# An antibody interface with the toxin RelE

## The starting design and how it sits

The starting design is an antibody Fv modelled against a mostly helical face of the addiction module toxin RelE from Frankiaceae.

Target sequence: MIVDWTGEFDRWLTRAEDQGGRLLAVVVALLQALAELPARPTEESATFKRVRQARRHELWRVAHPFEPDVAVRIICWFPEDDRVVLALIGFDKKPIGDVFYASASARGEALVDAWLRRQEGGAQ

Starting design: VH: QVQLVQSGAEVKKPGASVKVSCKAFGYNVTFSAMHWVRQAPGQGLEWVGWIRFRTGSTNYAQKFQGRVTMTRDTSISTAYMELSRLRSDDTAVYYCARSTHFKLADDIWGQGTMVTVSS VL: DIQMTQSPSSVSASVGDRVTIACRASESVDNLLNWYQQRPGKAPQLLIYAATSLQSGVPSRFSGSGSGTDFTLTINSLQPEDFATYYCQQRYSPPWTFGGGTKLEIK

Folding the sequences together gives this model.
Amino acid sequence: MIVDWTGEFDRWLTRAEDQGGRLLAVVVALLQALAELPARPTEESATFKRVRQARRHELWRVAHPFEPDVAVRIICWFPEDDRVVLALIGFDKKPIGDVFYASASARGEALVDAWLRRQEGGAQ
Amino acid sequence: QVQLVQSGAEVKKPGASVKVSCKAFGYNVTFSAMHWVRQAPGQGLEWVGWIRFRTGSTNYAQKFQGRVTMTRDTSISTAYMELSRLRSDDTAVYYCARSTHFKLADDIWGQGTMVTVSS
Amino acid sequence: DIQMTQSPSSVSASVGDRVTIACRASESVDNLLNWYQQRPGKAPQLLIYAATSLQSGVPSRFSGSGSGTDFTLTINSLQPEDFATYYCQQRYSPPWTFGGGTKLEIK
């Protein structure tokens, strides 16, 4: 799939790239997992899970289940163009339960809304 | 077609400066970095530095610190590398290369610019 | 700086041979290791990124393996177009250093 991302995600990714090290290695692995997807997931896995708290847009969370030292997560969304996945939010601390994902889903859905408004307005 | 096109060959005297340009075609440069790599005749690849298009942030190899300046003009999708106080051991082919976040690799390379420094 | 050491510096081989090229990092680079091919008179081209991932359009006879400090590029069943110089590069910590190269020559 083609991986696209928001300005917020770009700032987060830029900080990870500038720091380098293990965090960067894990972030790259998650982005590669997104790029290698043949189509949007239809089933959950250790790597891809739905964000249950998202009510307006179907949000997914990508994780690396085998990296115990870095708990990186990326919240993503699949536009109607089935060739594209949009990375919305990245974080590098293990999430604490449903309270965290309620906040992340609200922010993720706001980012999707902003992205869709830019598409309708012809922002390029 | 994604490609990088560099400025033409340069012949310089010791002590002069050279500015090489690299123009990108076929993709949006905003979220990418441009890397500069050189290769002396018959030698291996040597990383010079990178510039990030969105911010203009740069990172230079210590060897070139104080002699290299990288700039960009996002409106024309062009990156520049300027090397000052040239010496004969700066004679090399200078490449620009695109880097993307999710590969962390130089996946598209320019054709190279030969810079010859001789008296 | 992280030093990248390639071995051998050159190798002679025949079409159809299996060739293995080694790259060693002076400290761990996790999986952030790339392989490039450079044909004579041409710019380098990306073969493999993240130690094992093939770049789009690269034939499946190329493969990468390893992690940490020890990495290998393998070419199964050499073709005439594979005679080139091969470079590894780490992208774990700046500066993003290259190996010294391995020249693959036709026997």

Numbering is sequential along each chain, and antibody residues are marked heavy or light. All structures and mutation effects here are computed predictions, not measurements.

Heavy Arg52 forms salt bridges with target Glu17 and Asp18, and heavy Arg54 with target Asp10. Heavy Phe31 and His101 lie against target Trp5, while heavy Phe102 reaches target Leu31 and Ala35. Heavy Leu104 and light Leu32 cover target Leu24 and Val28, and light Tyr92 hydrogen-bonds to the target backbone at Gly21 and Arg22.

Each mutant is compared with the parent sequence, the best design so far.

## The acidic helix and the hydrophobic patch

What is heavy p.Arg52Ser/p.Leu104Asn predicted to do to binding?

Result: It weakens binding. No reliable pose emerges. Serine cannot keep arginine's salt bridges, and polar asparagine probably suits target Leu24 and Val28 poorly, but either mutation could be responsible.

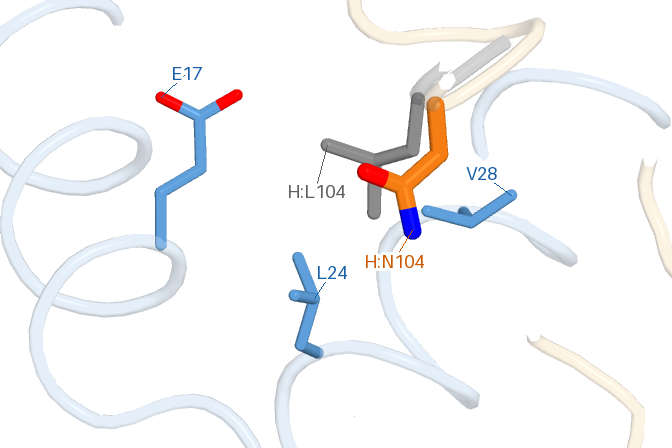
Heavy p.Leu104Asn beside target Glu17, Leu24 and Val28, with the old side chain gray, the new one orange and target residues blue. The close-ups each come from a single predicted structure, whose polar contacts are dashed; the text goes by what most predictions agree on, which may be fewer bonds.

Is predicted binding tighter, looser or the same with heavy p.Arg52Leu/p.Leu104Ile?

Result: About the same, so the parent sequence stays. Isoleucine still covers target Leu24 and Val28. Heavy Leu52 touches target Thr14 but gives up the salt bridges, a loss perhaps offset by a new one between heavy Lys103 and target Asp10.

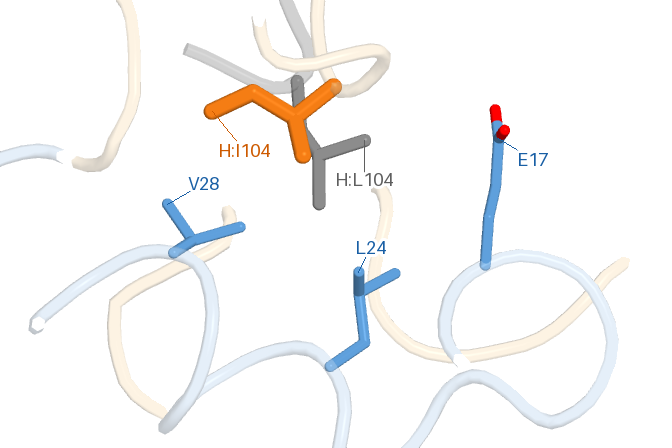
Heavy p.Leu104Ile beside target Glu17, Leu24 and Val28.

Is heavy p.Arg52Glu/light p.Ala50Glu predicted to improve on the parent sequence?

Result: No, it is a step backward. The pose is uncertain, but heavy Glu52 may be repelled by target Glu17 and Asp18. Light Ala50 only grazes target Gln32, and added bulk and charge there could also contribute.

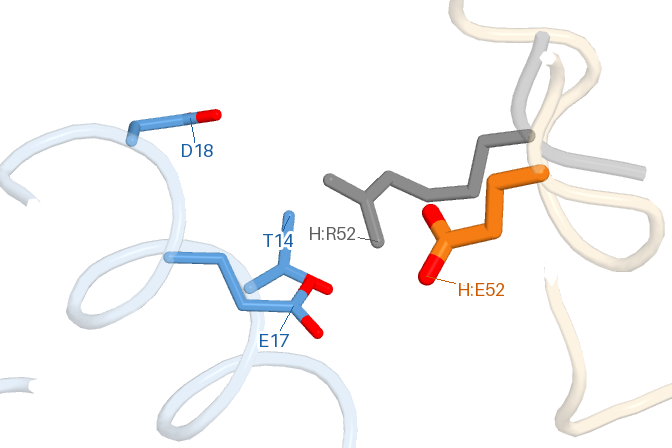
Heavy p.Arg52Glu beside target Thr14, Glu17 and Asp18.

## CDR-L3 and CDR-H2

True or false: light p.Ser93Lys is expected to impair recognition of the target?

Result: False; predicted recognition improves, and this mutant becomes the parent sequence. Neither residue touches the target steadily, and heavy Arg54 loses its salt bridge to target Asp10, so the contacts do not explain the gain.

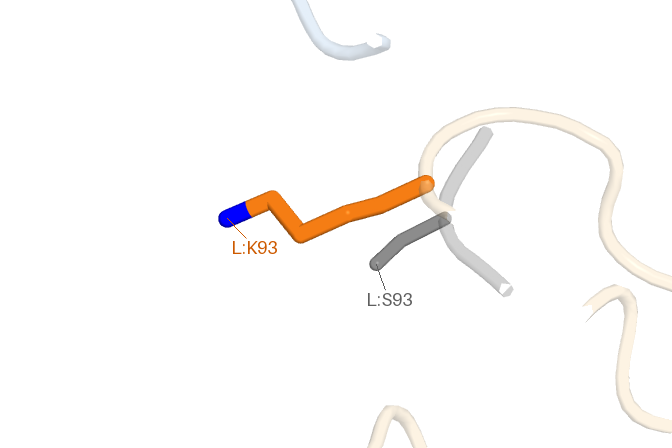
Light p.Ser93Lys, with no target residue near enough to draw.

Can heavy p.Arg52Leu/light p.Tyr92Phe be made without losing predicted binding?

Result: No, it drops sharply. The antibody has no dependable pose. Phenylalanine lacks the hydroxyl that probably bonds to the backbone of target Arg22, and leucine cannot form the salt bridges to target Asp10 and Glu17. The earlier tolerance of heavy Leu52 casts suspicion on the light mutation without isolating it.

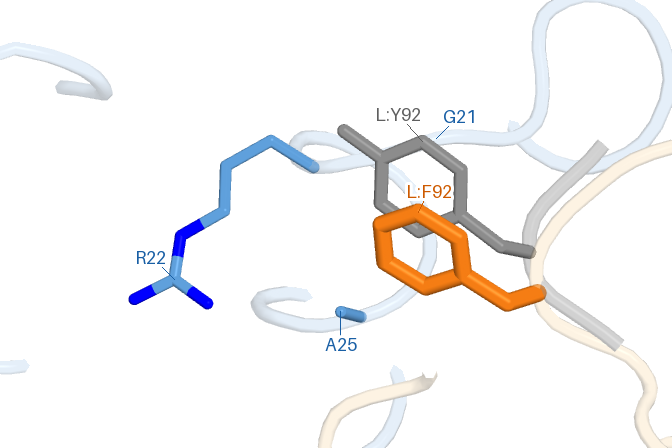
Light p.Tyr92Phe beside target Gly21, Arg22 and Ala25.

What does heavy p.Arg52His/p.Arg54Ser do to modelled binding?

Result: It strengthens binding, and both mutations are carried forward. Heavy His52 trades salt bridges for a hydrogen bond to target Asp10 and stays against target Thr14. Heavy Ser54 also bonds to that aspartate, which its predecessor only brushes. The smaller side chains may let the loops settle closer, since heavy Phe31 and Trp50 gain contacts with target Gly7 and Thr14, respectively.

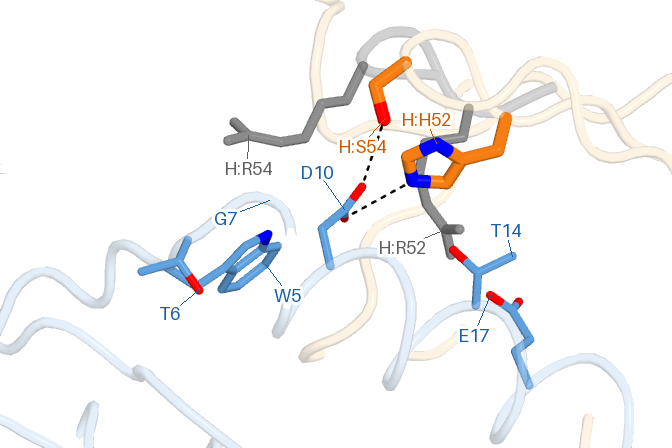
Heavy p.Arg52His/p.Arg54Ser among target residues including Gly7, Asp10, Thr14 and Glu17.

## The heavy loops and their light-chain neighbours

Does heavy p.His52Arg/p.Thr55Arg give tighter, looser or unchanged predicted binding?

Result: Looser. Heavy Arg52 regains salt bridges to target Asp10 and Glu17. Heavy position 55 leaves target Arg11 for Gly7 and Asp10, while heavy Phe31 loses target Thr6, Gly7 and Asp10. The long arginines may crowd that ring aside.

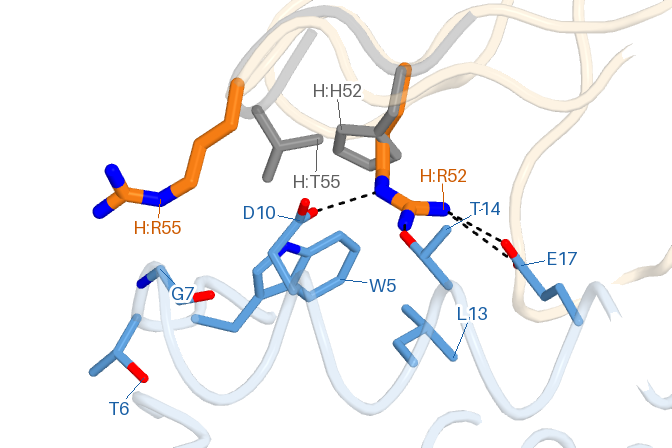
Heavy p.His52Arg/p.Thr55Arg near target Trp5, Gly7, Asp10 and Glu17, with the old binder laid onto the new pose.

Is heavy p.Ser99Gly a predicted improvement on the parent sequence?

Result: No, it is roughly equal and is not kept. Neither residue makes a lasting target contact, so the serine hydroxyl appears dispensable.

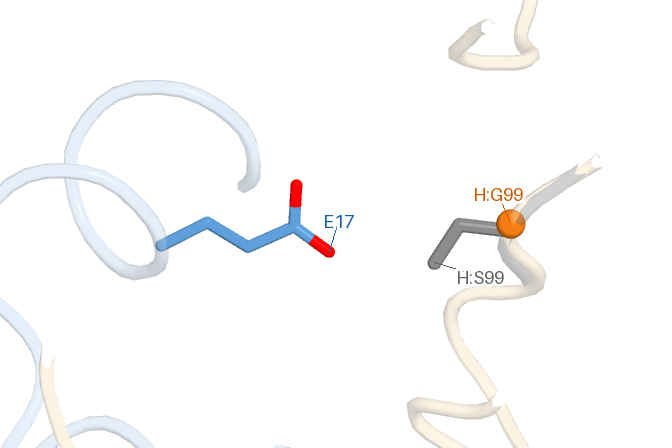
Heavy p.Ser99Gly with target Glu17.

Is it true that heavy p.His52Phe/light p.Asp30Ser would impair predicted recognition?

Result: True, it is impaired. Phenylalanine still rests on target Thr14 but cannot hydrogen-bond to target Asp10. Serine gives up the salt bridge to target Arg22 and only skims target Ala25. Either lost polar contact could account for the decline.

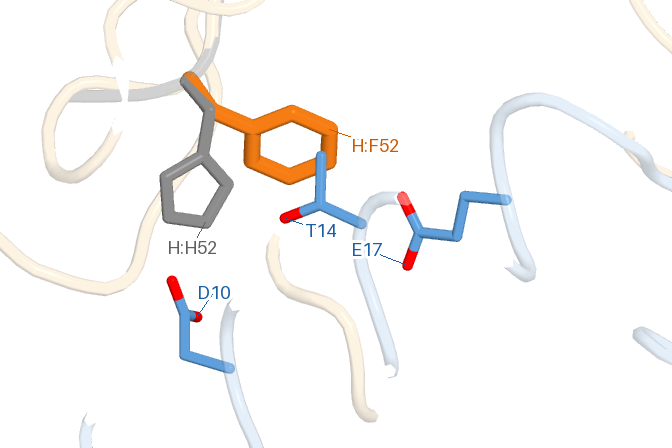
Heavy p.His52Phe beside target Asp10, Thr14 and Glu17.

Can heavy p.His52Arg/p.His101Tyr be introduced without a cost to binding?

Result: No, binding is expected to drop. Tyrosine preserves histidine's contacts with target Trp5, Leu13 and Glu17. Arginine restores its salt bridges, but heavy Phe31 again loses target Thr6 and Gly7. This repeated pattern suggests that heavy Arg52 disturbs nearby packing, though neither mutant tests it alone.

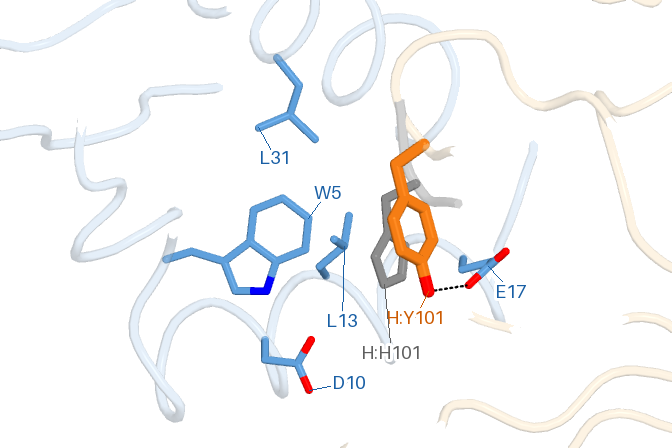
Heavy p.His101Tyr among target residues including Trp5, Leu13 and Glu17.

## The target loop at Gly21

What is the predicted effect of light p.Tyr92Asn on binding?

Result: It weakens binding greatly. No trustworthy pose remains. Tyrosine lies against target Gly21 and Arg22 and bonds to their backbone, and asparagine is probably too short to do both jobs.

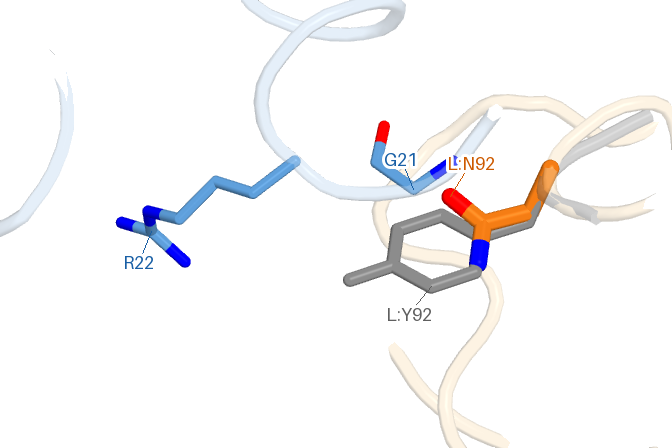
Light p.Tyr92Asn beside target Gly21 and Arg22.

What is the verdict on light p.Tyr92Arg: tighter, looser or the same?

Result: Predicted binding is far looser. The pose is again unresolved. Arginine offers length and hydrogen-bond donors, but it lacks the aromatic ring and may be repelled by target Arg22.

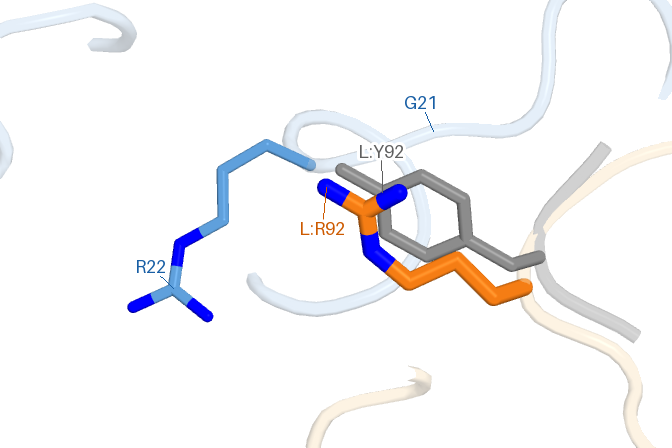
Light p.Tyr92Arg beside target Gly21 and Arg22.

## The target strand and the hydrophobic helix face

Does heavy p.Phe31Arg improve on the parent sequence in the prediction?

Result: No, it is about level and is not adopted. Phenylalanine's packing on target Thr6, Gly7 and Asp10 gives way to a salt bridge with target Asp4 and a hydrogen bond to the backbone of target Trp5. Both side chains touch that tryptophan, and the polar gains seem to balance the lost packing.

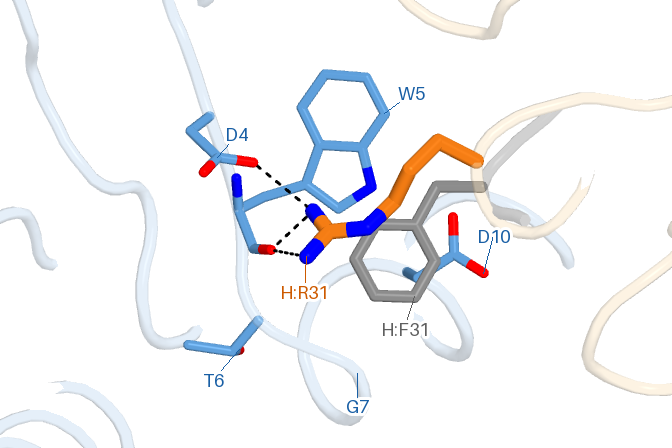
Heavy p.Phe31Arg beside target Asp4, Trp5, Thr6, Gly7 and Asp10.

True or false: heavy p.Leu104Gly/light p.Leu32Val would impair modelled recognition?

Result: True, and severely. Heavy Leu104 spans target Glu17, Leu24 and Val28, whereas glycine scarcely reaches the last of these. Light Val32 keeps target Ala25 but loses Leu24. Shortening both side chains probably leaves this hydrophobic patch poorly covered.

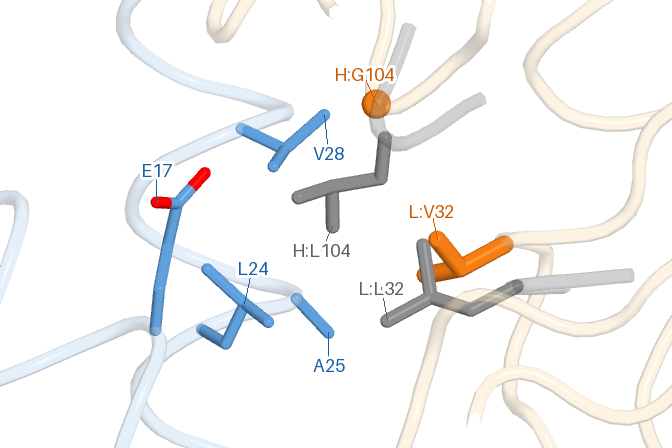
Heavy p.Leu104Gly/light p.Leu32Val beside target Glu17, Leu24, Ala25 and Val28.

Can heavy p.Phe102Val/light p.Asp30Glu be made without sacrificing binding?

Result: Yes, binding is predicted to improve, and both mutations join the parent sequence. Valine gives up contact with target Leu31, while its backbone gains a hydrogen bond to target Gln32. Glutamate retains the salt bridge to target Arg22 but leaves Ala25. A closer backbone approach or the longer acid's reach could explain the gain.

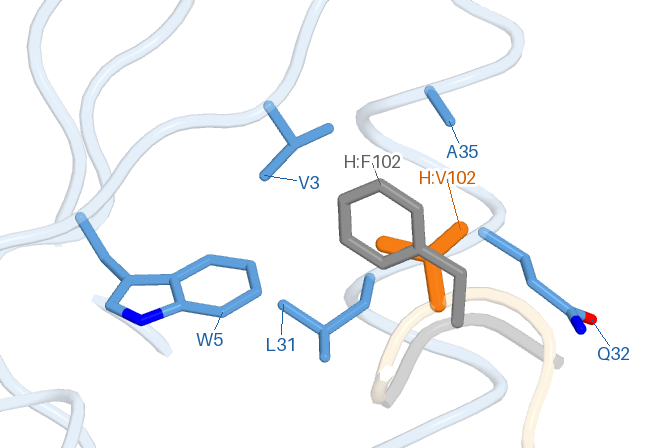
Heavy p.Phe102Val among target residues including Leu31, Gln32 and Ala35.

What does heavy p.Val102His do to computed binding?

Result: It weakens binding, so valine stays. Histidine keeps the backbone bond to target Gln32 and adds contact with target Leu31, so the contacts leave the decline unexplained.

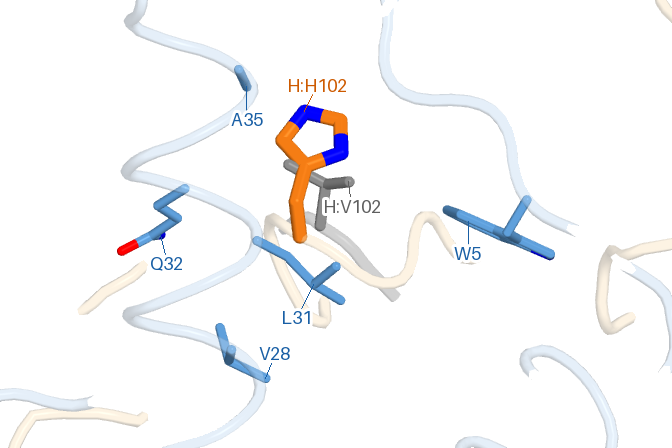
Heavy p.Val102His beside target Trp5, Val28, Leu31, Gln32 and Ala35.

## The whole interface

The best design carries heavy p.Arg52His/p.Arg54Ser/p.Phe102Val and light p.Asp30Glu/p.Ser93Lys. It is predicted to bind far better than the starting design, with a confidently modelled interface.

Final design: VH: QVQLVQSGAEVKKPGASVKVSCKAFGYNVTFSAMHWVRQAPGQGLEWVGWIHFSTGSTNYAQKFQGRVTMTRDTSISTAYMELSRLRSDDTAVYYCARSTHVKLADDIWGQGTMVTVSS VL: DIQMTQSPSSVSASVGDRVTIACRASESVENLLNWYQQRPGKAPQLLIYAATSLQSGVPSRFSGSGSGTDFTLTINSLQPEDFATYYCQQRYKPPWTFGGGTKLEIK

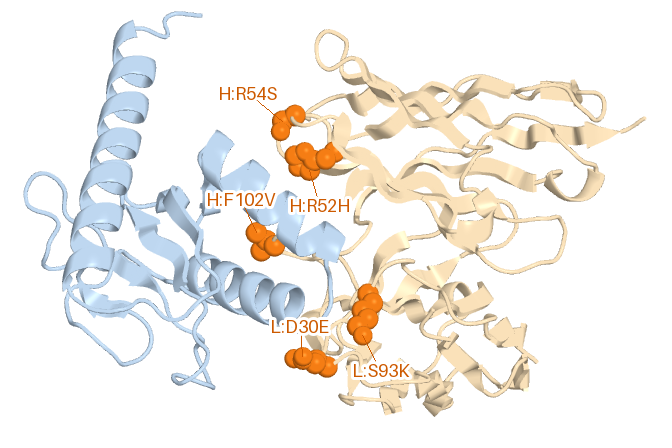
The final complex, with the target pale blue, the binder pale orange and side chains that differ from the start as orange spheres.

The predictions most clearly favor tyrosine at light 92, against target Gly21 and Arg22. They also favor substantial aliphatic side chains over target Leu24, Ala25 and Val28: leucine or isoleucine at heavy 104, and leucine at light 32.

Paired mutations suggest compact hydrogen-bonding residues at heavy 52 and 54 near target Asp10, an acid at light 30 facing target Arg22, and valine at heavy 102 beside target Gln32. Lysine is favored at light 93 for unclear reasons. Heavy 31 accepts phenylalanine or arginine against target Trp5, while heavy His101 and light Arg91 supply polar partners for target Glu17.

The predictions argue against replacing light Tyr92, stripping the hydrophobic cover, or crowding CDR-H2 with arginines merely because the facing helix is acidic.